The starting design is an 89-residue helical minibinder set against a Sel1 repeat family protein from Alphaproteobacteria. All structures and binding effects described here are computed, with none measured in the lab.

Target sequence: MIDSSAYIDALAEAQSTTREDARVISLLEQACEEGDDRATYALAQCSRYGSFGYPLDTQKAHNLTKTLENSNIAEAIFNLARDYDIGHCVRADPKKAFALYMSAALLGDAESCAQVAQYFNRGEIVPLNRKIAKAWKARSKCDEKLIAPPYRRWLS

Starting binder: SKKEKRLTNALVEYFILKYRANMGYPDGDEEELEEVKEELKELYEKATPEEKKAFKKRAKRLIKVFKELFKEVSVEDLIELLKSLGMDF

The binder's first helix lies across the target's Phe98, Ala99 and Met102, while its third helix meets Leu106, Ile132 and Trp136. The loop after the first helix rests on a target loop around Pro127, and acidic side chains from the second helix pair with the target's Lys95. Each design below makes one binder mutation in the best design so far and is compared with it.

The first design carries M23I, and predicted binding is much weaker. Met23, at the end of the first helix, leans on the target's Pro127; with isoleucine, the binder cannot be placed reliably. Branching close to the backbone may suit this spot less well than a flexible chain. Methionine stays.

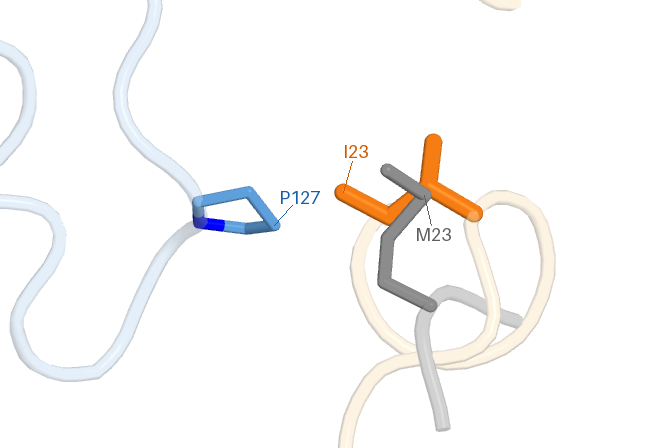
M23I beside the target's Pro127, with the old side chain in gray, the new one in orange and the target in blue. Each close-up shows one of several predicted models, with close polar atoms joined by dashes; the text counts only contacts that most of the models share.

V12L, also in the first helix, is expected to hurt. Valine touches the target's Met102, whereas leucine meets Ser103 and Leu106 instead. Both are hydrophobic, so size or shape is the likely problem, and the mutation is dropped.

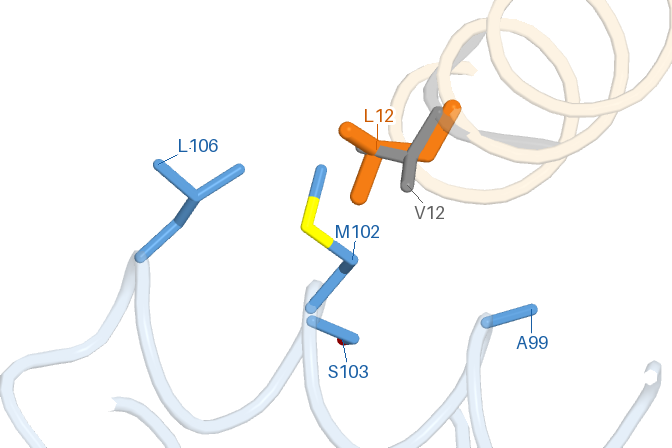
V12L with the target's Ala99, Met102, Ser103 and Leu106.

With F70Y in the third helix, computed binding goes down sharply. Phe70 nestles among the target's Met102, Phe120, Ile132 and Trp136, and the tyrosine version finds no convincing binding position. The added hydroxyl is probably costly to bury among such nonpolar neighbours. Phenylalanine is retained.

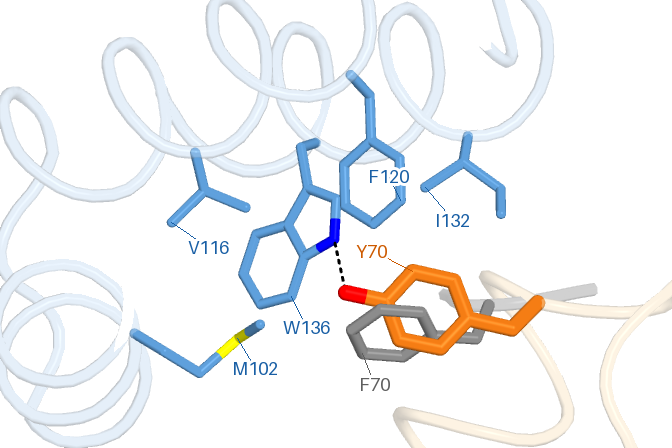
F70Y among the target's Met102, Val116, Phe120, Ile132 and Trp136.

E32Q, in the second helix, is predicted to be tolerated. A salt bridge to the target's Lys95 becomes a hydrogen bond, and the binder's Glu13 no longer sits near the similarly charged Glu69 of the target. A neutral partner for Lys95 seems sufficient here, but without a gain the mutation is set aside.

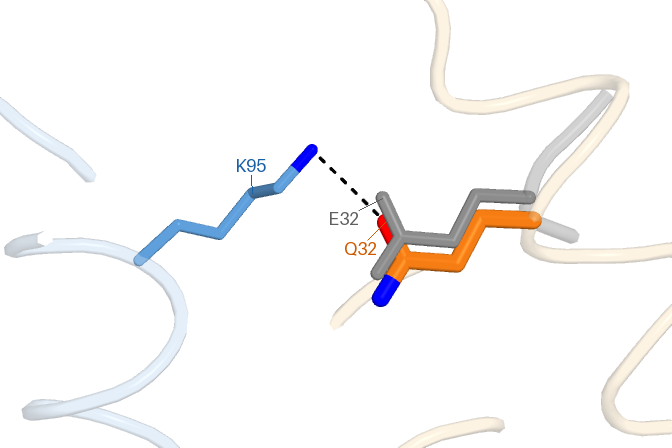
E32Q next to the target's Lys95.

Next comes I16S, which is predicted to be very damaging. Ile16 extends from the first helix onto the target's Phe98, Ala99 and Met102. Small, polar serine presumably leaves that greasy patch uncovered, and no dependable complex emerges. The starting design remains the best so far.

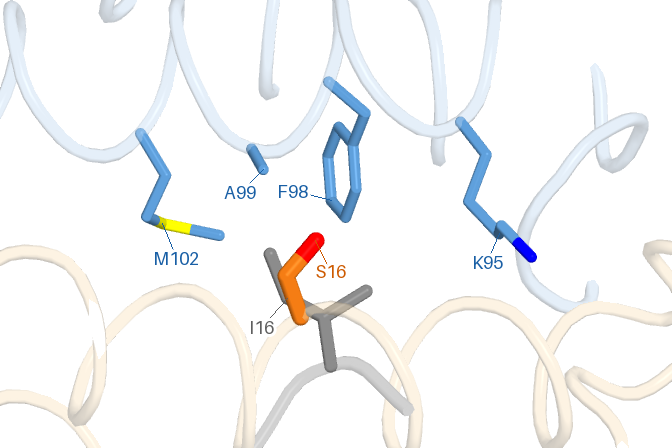
I16S laid onto the earlier design's pose, with the target's Lys95, Phe98, Ala99 and Met102.

With L62Y in the third helix, predicted binding is much stronger. Tyrosine lies against the target's Leu106, just as leucine does. The differences appear elsewhere: the binder's Arg58 gains a hydrogen bond to the target's Asn72, and its Val65 reaches Leu106 and Arg139, while its Tyr19 leaves Pro127. The helix may settle differently, though the contact at position 62 does not itself explain the gain. L62Y is carried forward.

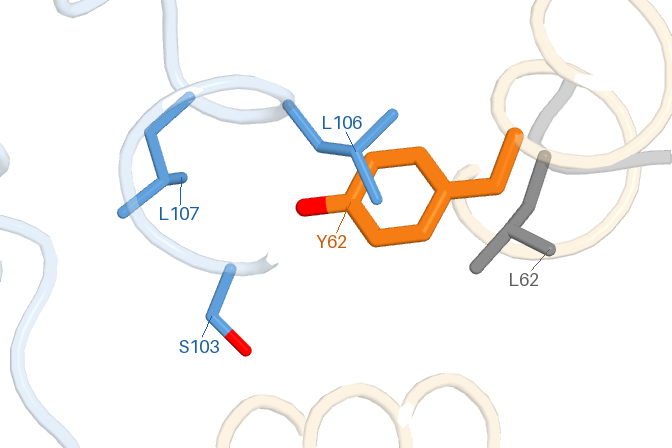
L62Y near the target's Ser103, Leu106 and Leu107.

V12T makes the modelled interface deteriorate badly. Threonine gives up valine's contact with the target's Met102 and touches Trp136 instead. The two side chains are similar in shape, which points to the hydroxyl as the cause. Together with the leucine result, this suggests that position 12 needs to be both compact and nonpolar, and valine stays.

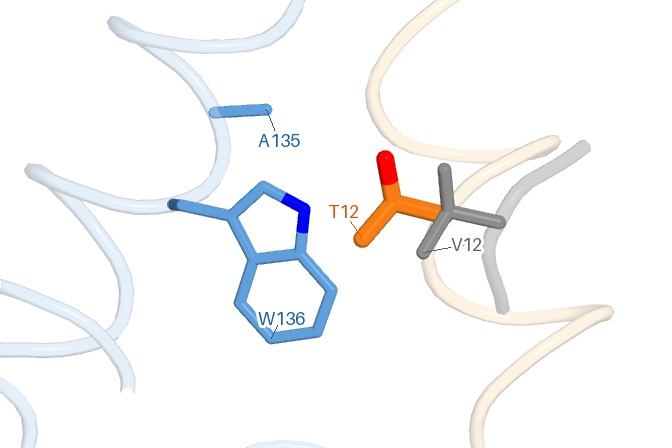
V12T with the target's Ala135 and Trp136, the old binder laid onto the new pose.

V65Q leaves computed binding about where it was. From the third helix, valine touches the target's Leu106 and Arg139. Glutamine keeps the former contact and hydrogen-bonds to the arginine, which the binder's Leu69 now also meets. This mixed surface appears to accept either chemistry, and the mutation is not adopted.

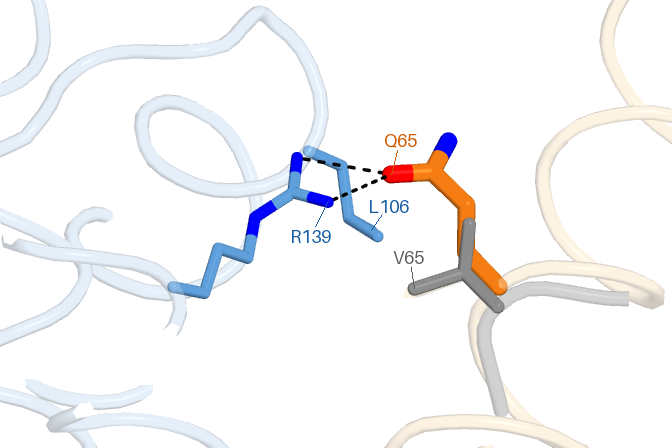
V65Q alongside the target's Leu106 and Arg139.

One turn along the same helix, L69I is predicted to be advantageous. Both isomers rest on the target's Ala135 and Trp136, but the binder's Val12 now also reaches Leu106, and its Arg20 settles against Ile125. Isoleucine's shape may let the binder seat more snugly. The best design so far now carries L62Y and L69I.

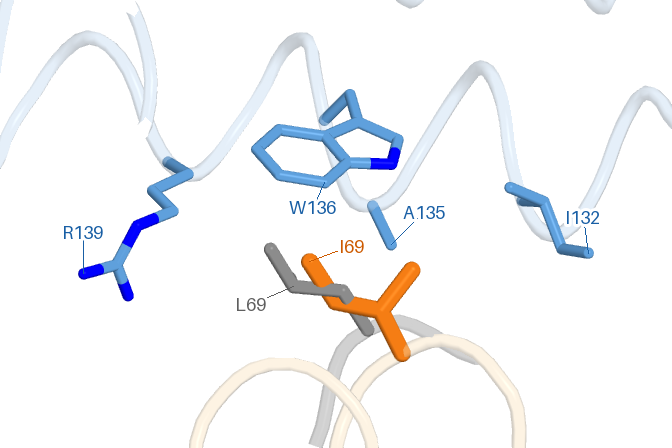
L69I with the target's Ile132, Ala135, Trp136 and Arg139.

I16Y is expected to hurt a great deal. Tyrosine keeps the contact with the target's Phe98 but trades Ala99 and Met102 for the loop residues Ile125 and Val126. The ring is probably too bulky for the space that serine seems too small to fill, so isoleucine remains.

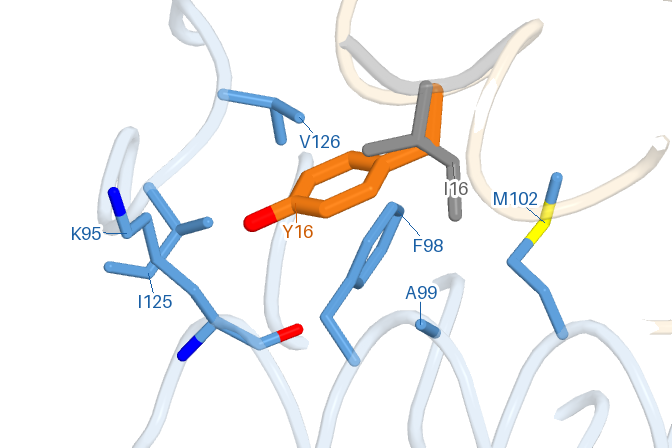
I16Y among the target's Phe98, Ala99, Met102, Ile125 and Val126.

S74G, in the fourth helix, makes no real difference to predicted binding. Neither residue has a lasting contact with the target, although the binder's Arg20 stops resting against the target's Ile125. Lying off the interface may explain why even helix-weakening glycine passes here. Serine is kept.

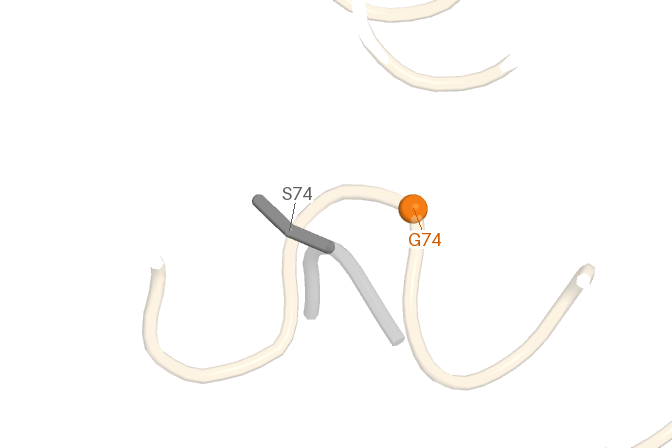
S74G, with no target residue close enough to be drawn.

R58M, in the third helix, is predicted to be tolerated. Arginine's hydrogen bond to the target's Asn72 disappears, and methionine finds no regular partner. The salt bridge from the binder's Lys2 to the target's Asp37 goes too, suggesting that neither polar link contributes much. The best design so far is unchanged.

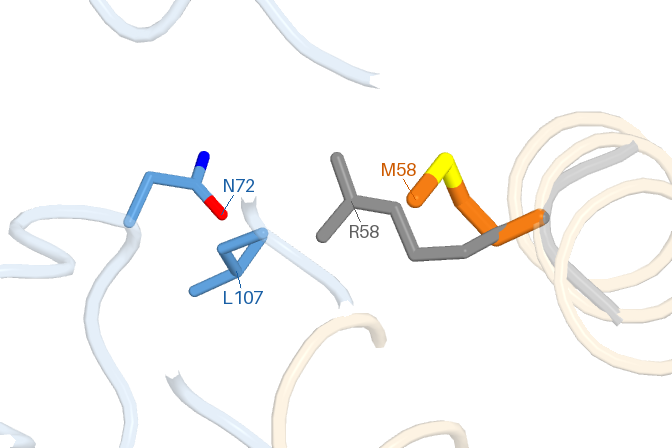
R58M near the target's Asn72 and Leu107.

With Y62V, the modelled interface holds about level. Valine only grazes the target's Leu106 and Ile147, but the binder's Phe66 picks up Met102 and Trp136, which may compensate. An aromatic ring therefore looks unnecessary at position 62, at least with Ile69 present, and the contacts leave it unclear why leucine fares worse. Tyrosine stays.

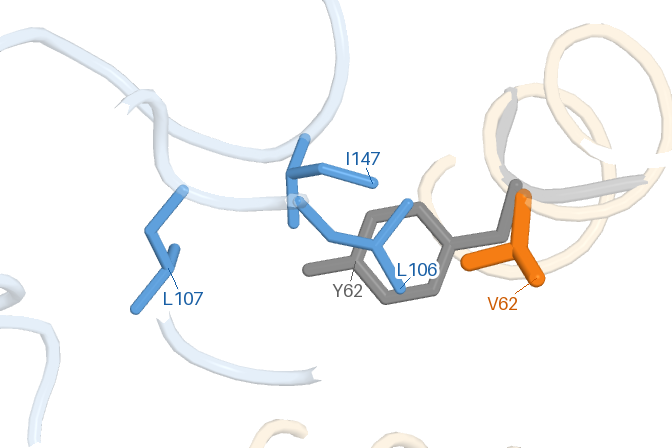
Y62V with the target's Leu106, Leu107 and Ile147.

I69R sends computed binding far down. Arginine abandons the target's Ala135 and Trp136 for Leu107 and Leu146, hydrogen-bonding to the latter's backbone and coming close to the positive Arg139. The whole binder shifts, its Lys2 losing the target's Asp37 and its Lys5 losing Ser71 and Leu107. Charge repulsion and the loss of a hydrophobic fit are both plausible causes, and the mutation is discarded.

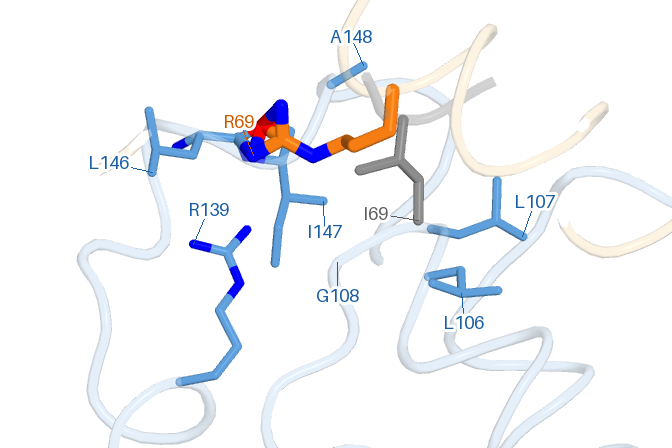
I69R with the target's Leu106, Leu107, Arg139 and Leu146, the old binder laid onto the new pose.

After R6S, early in the first helix, predicted binding is essentially unchanged. Serine still touches the target's Asn70 and adds a backbone hydrogen bond to it. Meanwhile the binder's Lys2 parts from the target's Asp37, and its Lys5 from Asn70 and Ser71. This end of the helix seems forgiving, but the mutation is not carried forward.

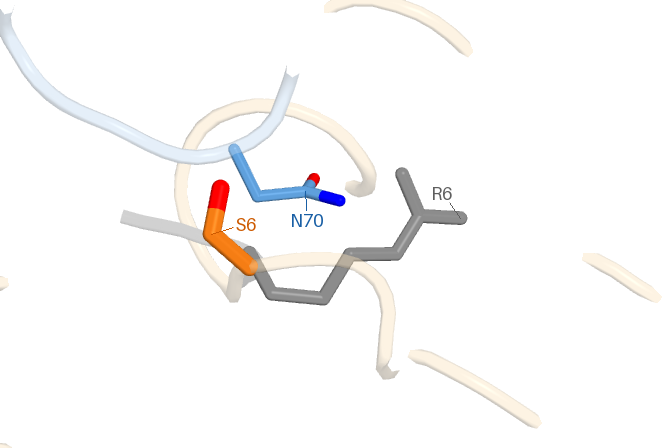
R6S beside the target's Asn70.

I16E is predicted to be severely damaging. Where isoleucine covers the target's Phe98, Ala99 and Met102, glutamate leaves the binder without a trustworthy placement. Burying a charge on this nonpolar patch would probably cost too much, and Ile16 stays.

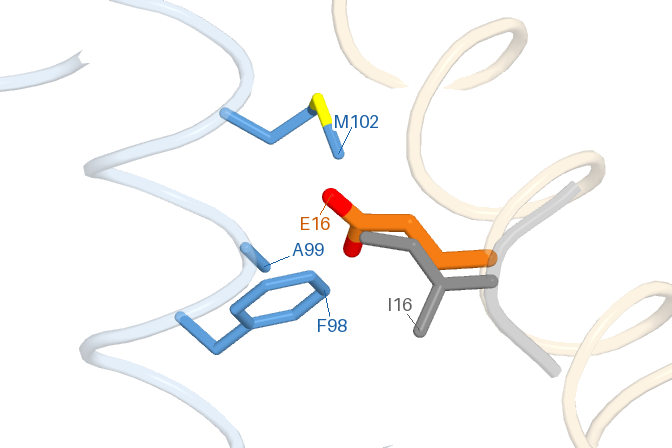
I16E with the target's Phe98, Ala99 and Met102.

The best design overall combines L62Y and L69I. Its interface is modelled with confidence, and its predicted binding is much stronger than that of the starting design.

Final binder: SKKEKRLTNALVEYFILKYRANMGYPDGDEEELEEVKEELKELYEKATPEEKKAFKKRAKRYIKVFKEIFKEVSVEDLIELLKSLGMDF

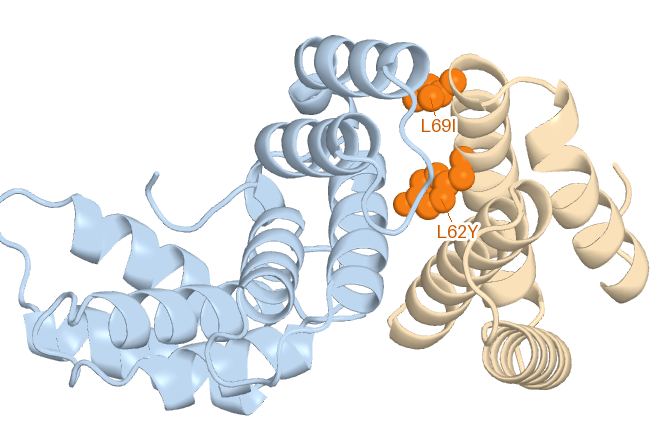
The final complex, with the target in pale blue, the binder in pale orange and the mutated side chains, Tyr62 and Ile69, as orange spheres.

For this target, the predictions favor closely fitted hydrophobic side chains over the surface around its Phe98, Met102, Leu106 and Trp136. On the binder's first helix, that means compact valine at 12, isoleucine at 16 and flexible methionine at 23. On the third, it means isoleucine at 69 and phenylalanine at 70, with tyrosine preferred to leucine at 62, where valine also serves once Ile69 is in place. Binder positions 6, 32, 58, 65 and 74 look more permissive, each accepting the one substitution tried.

The changes to avoid, by these predictions, are mostly in the hydrophobic centre: a hydroxyl at 12, 16 or 70, extra bulk at 12 or 16, and a charge such as glutamate at 16 or arginine at 69, near the target's Arg139.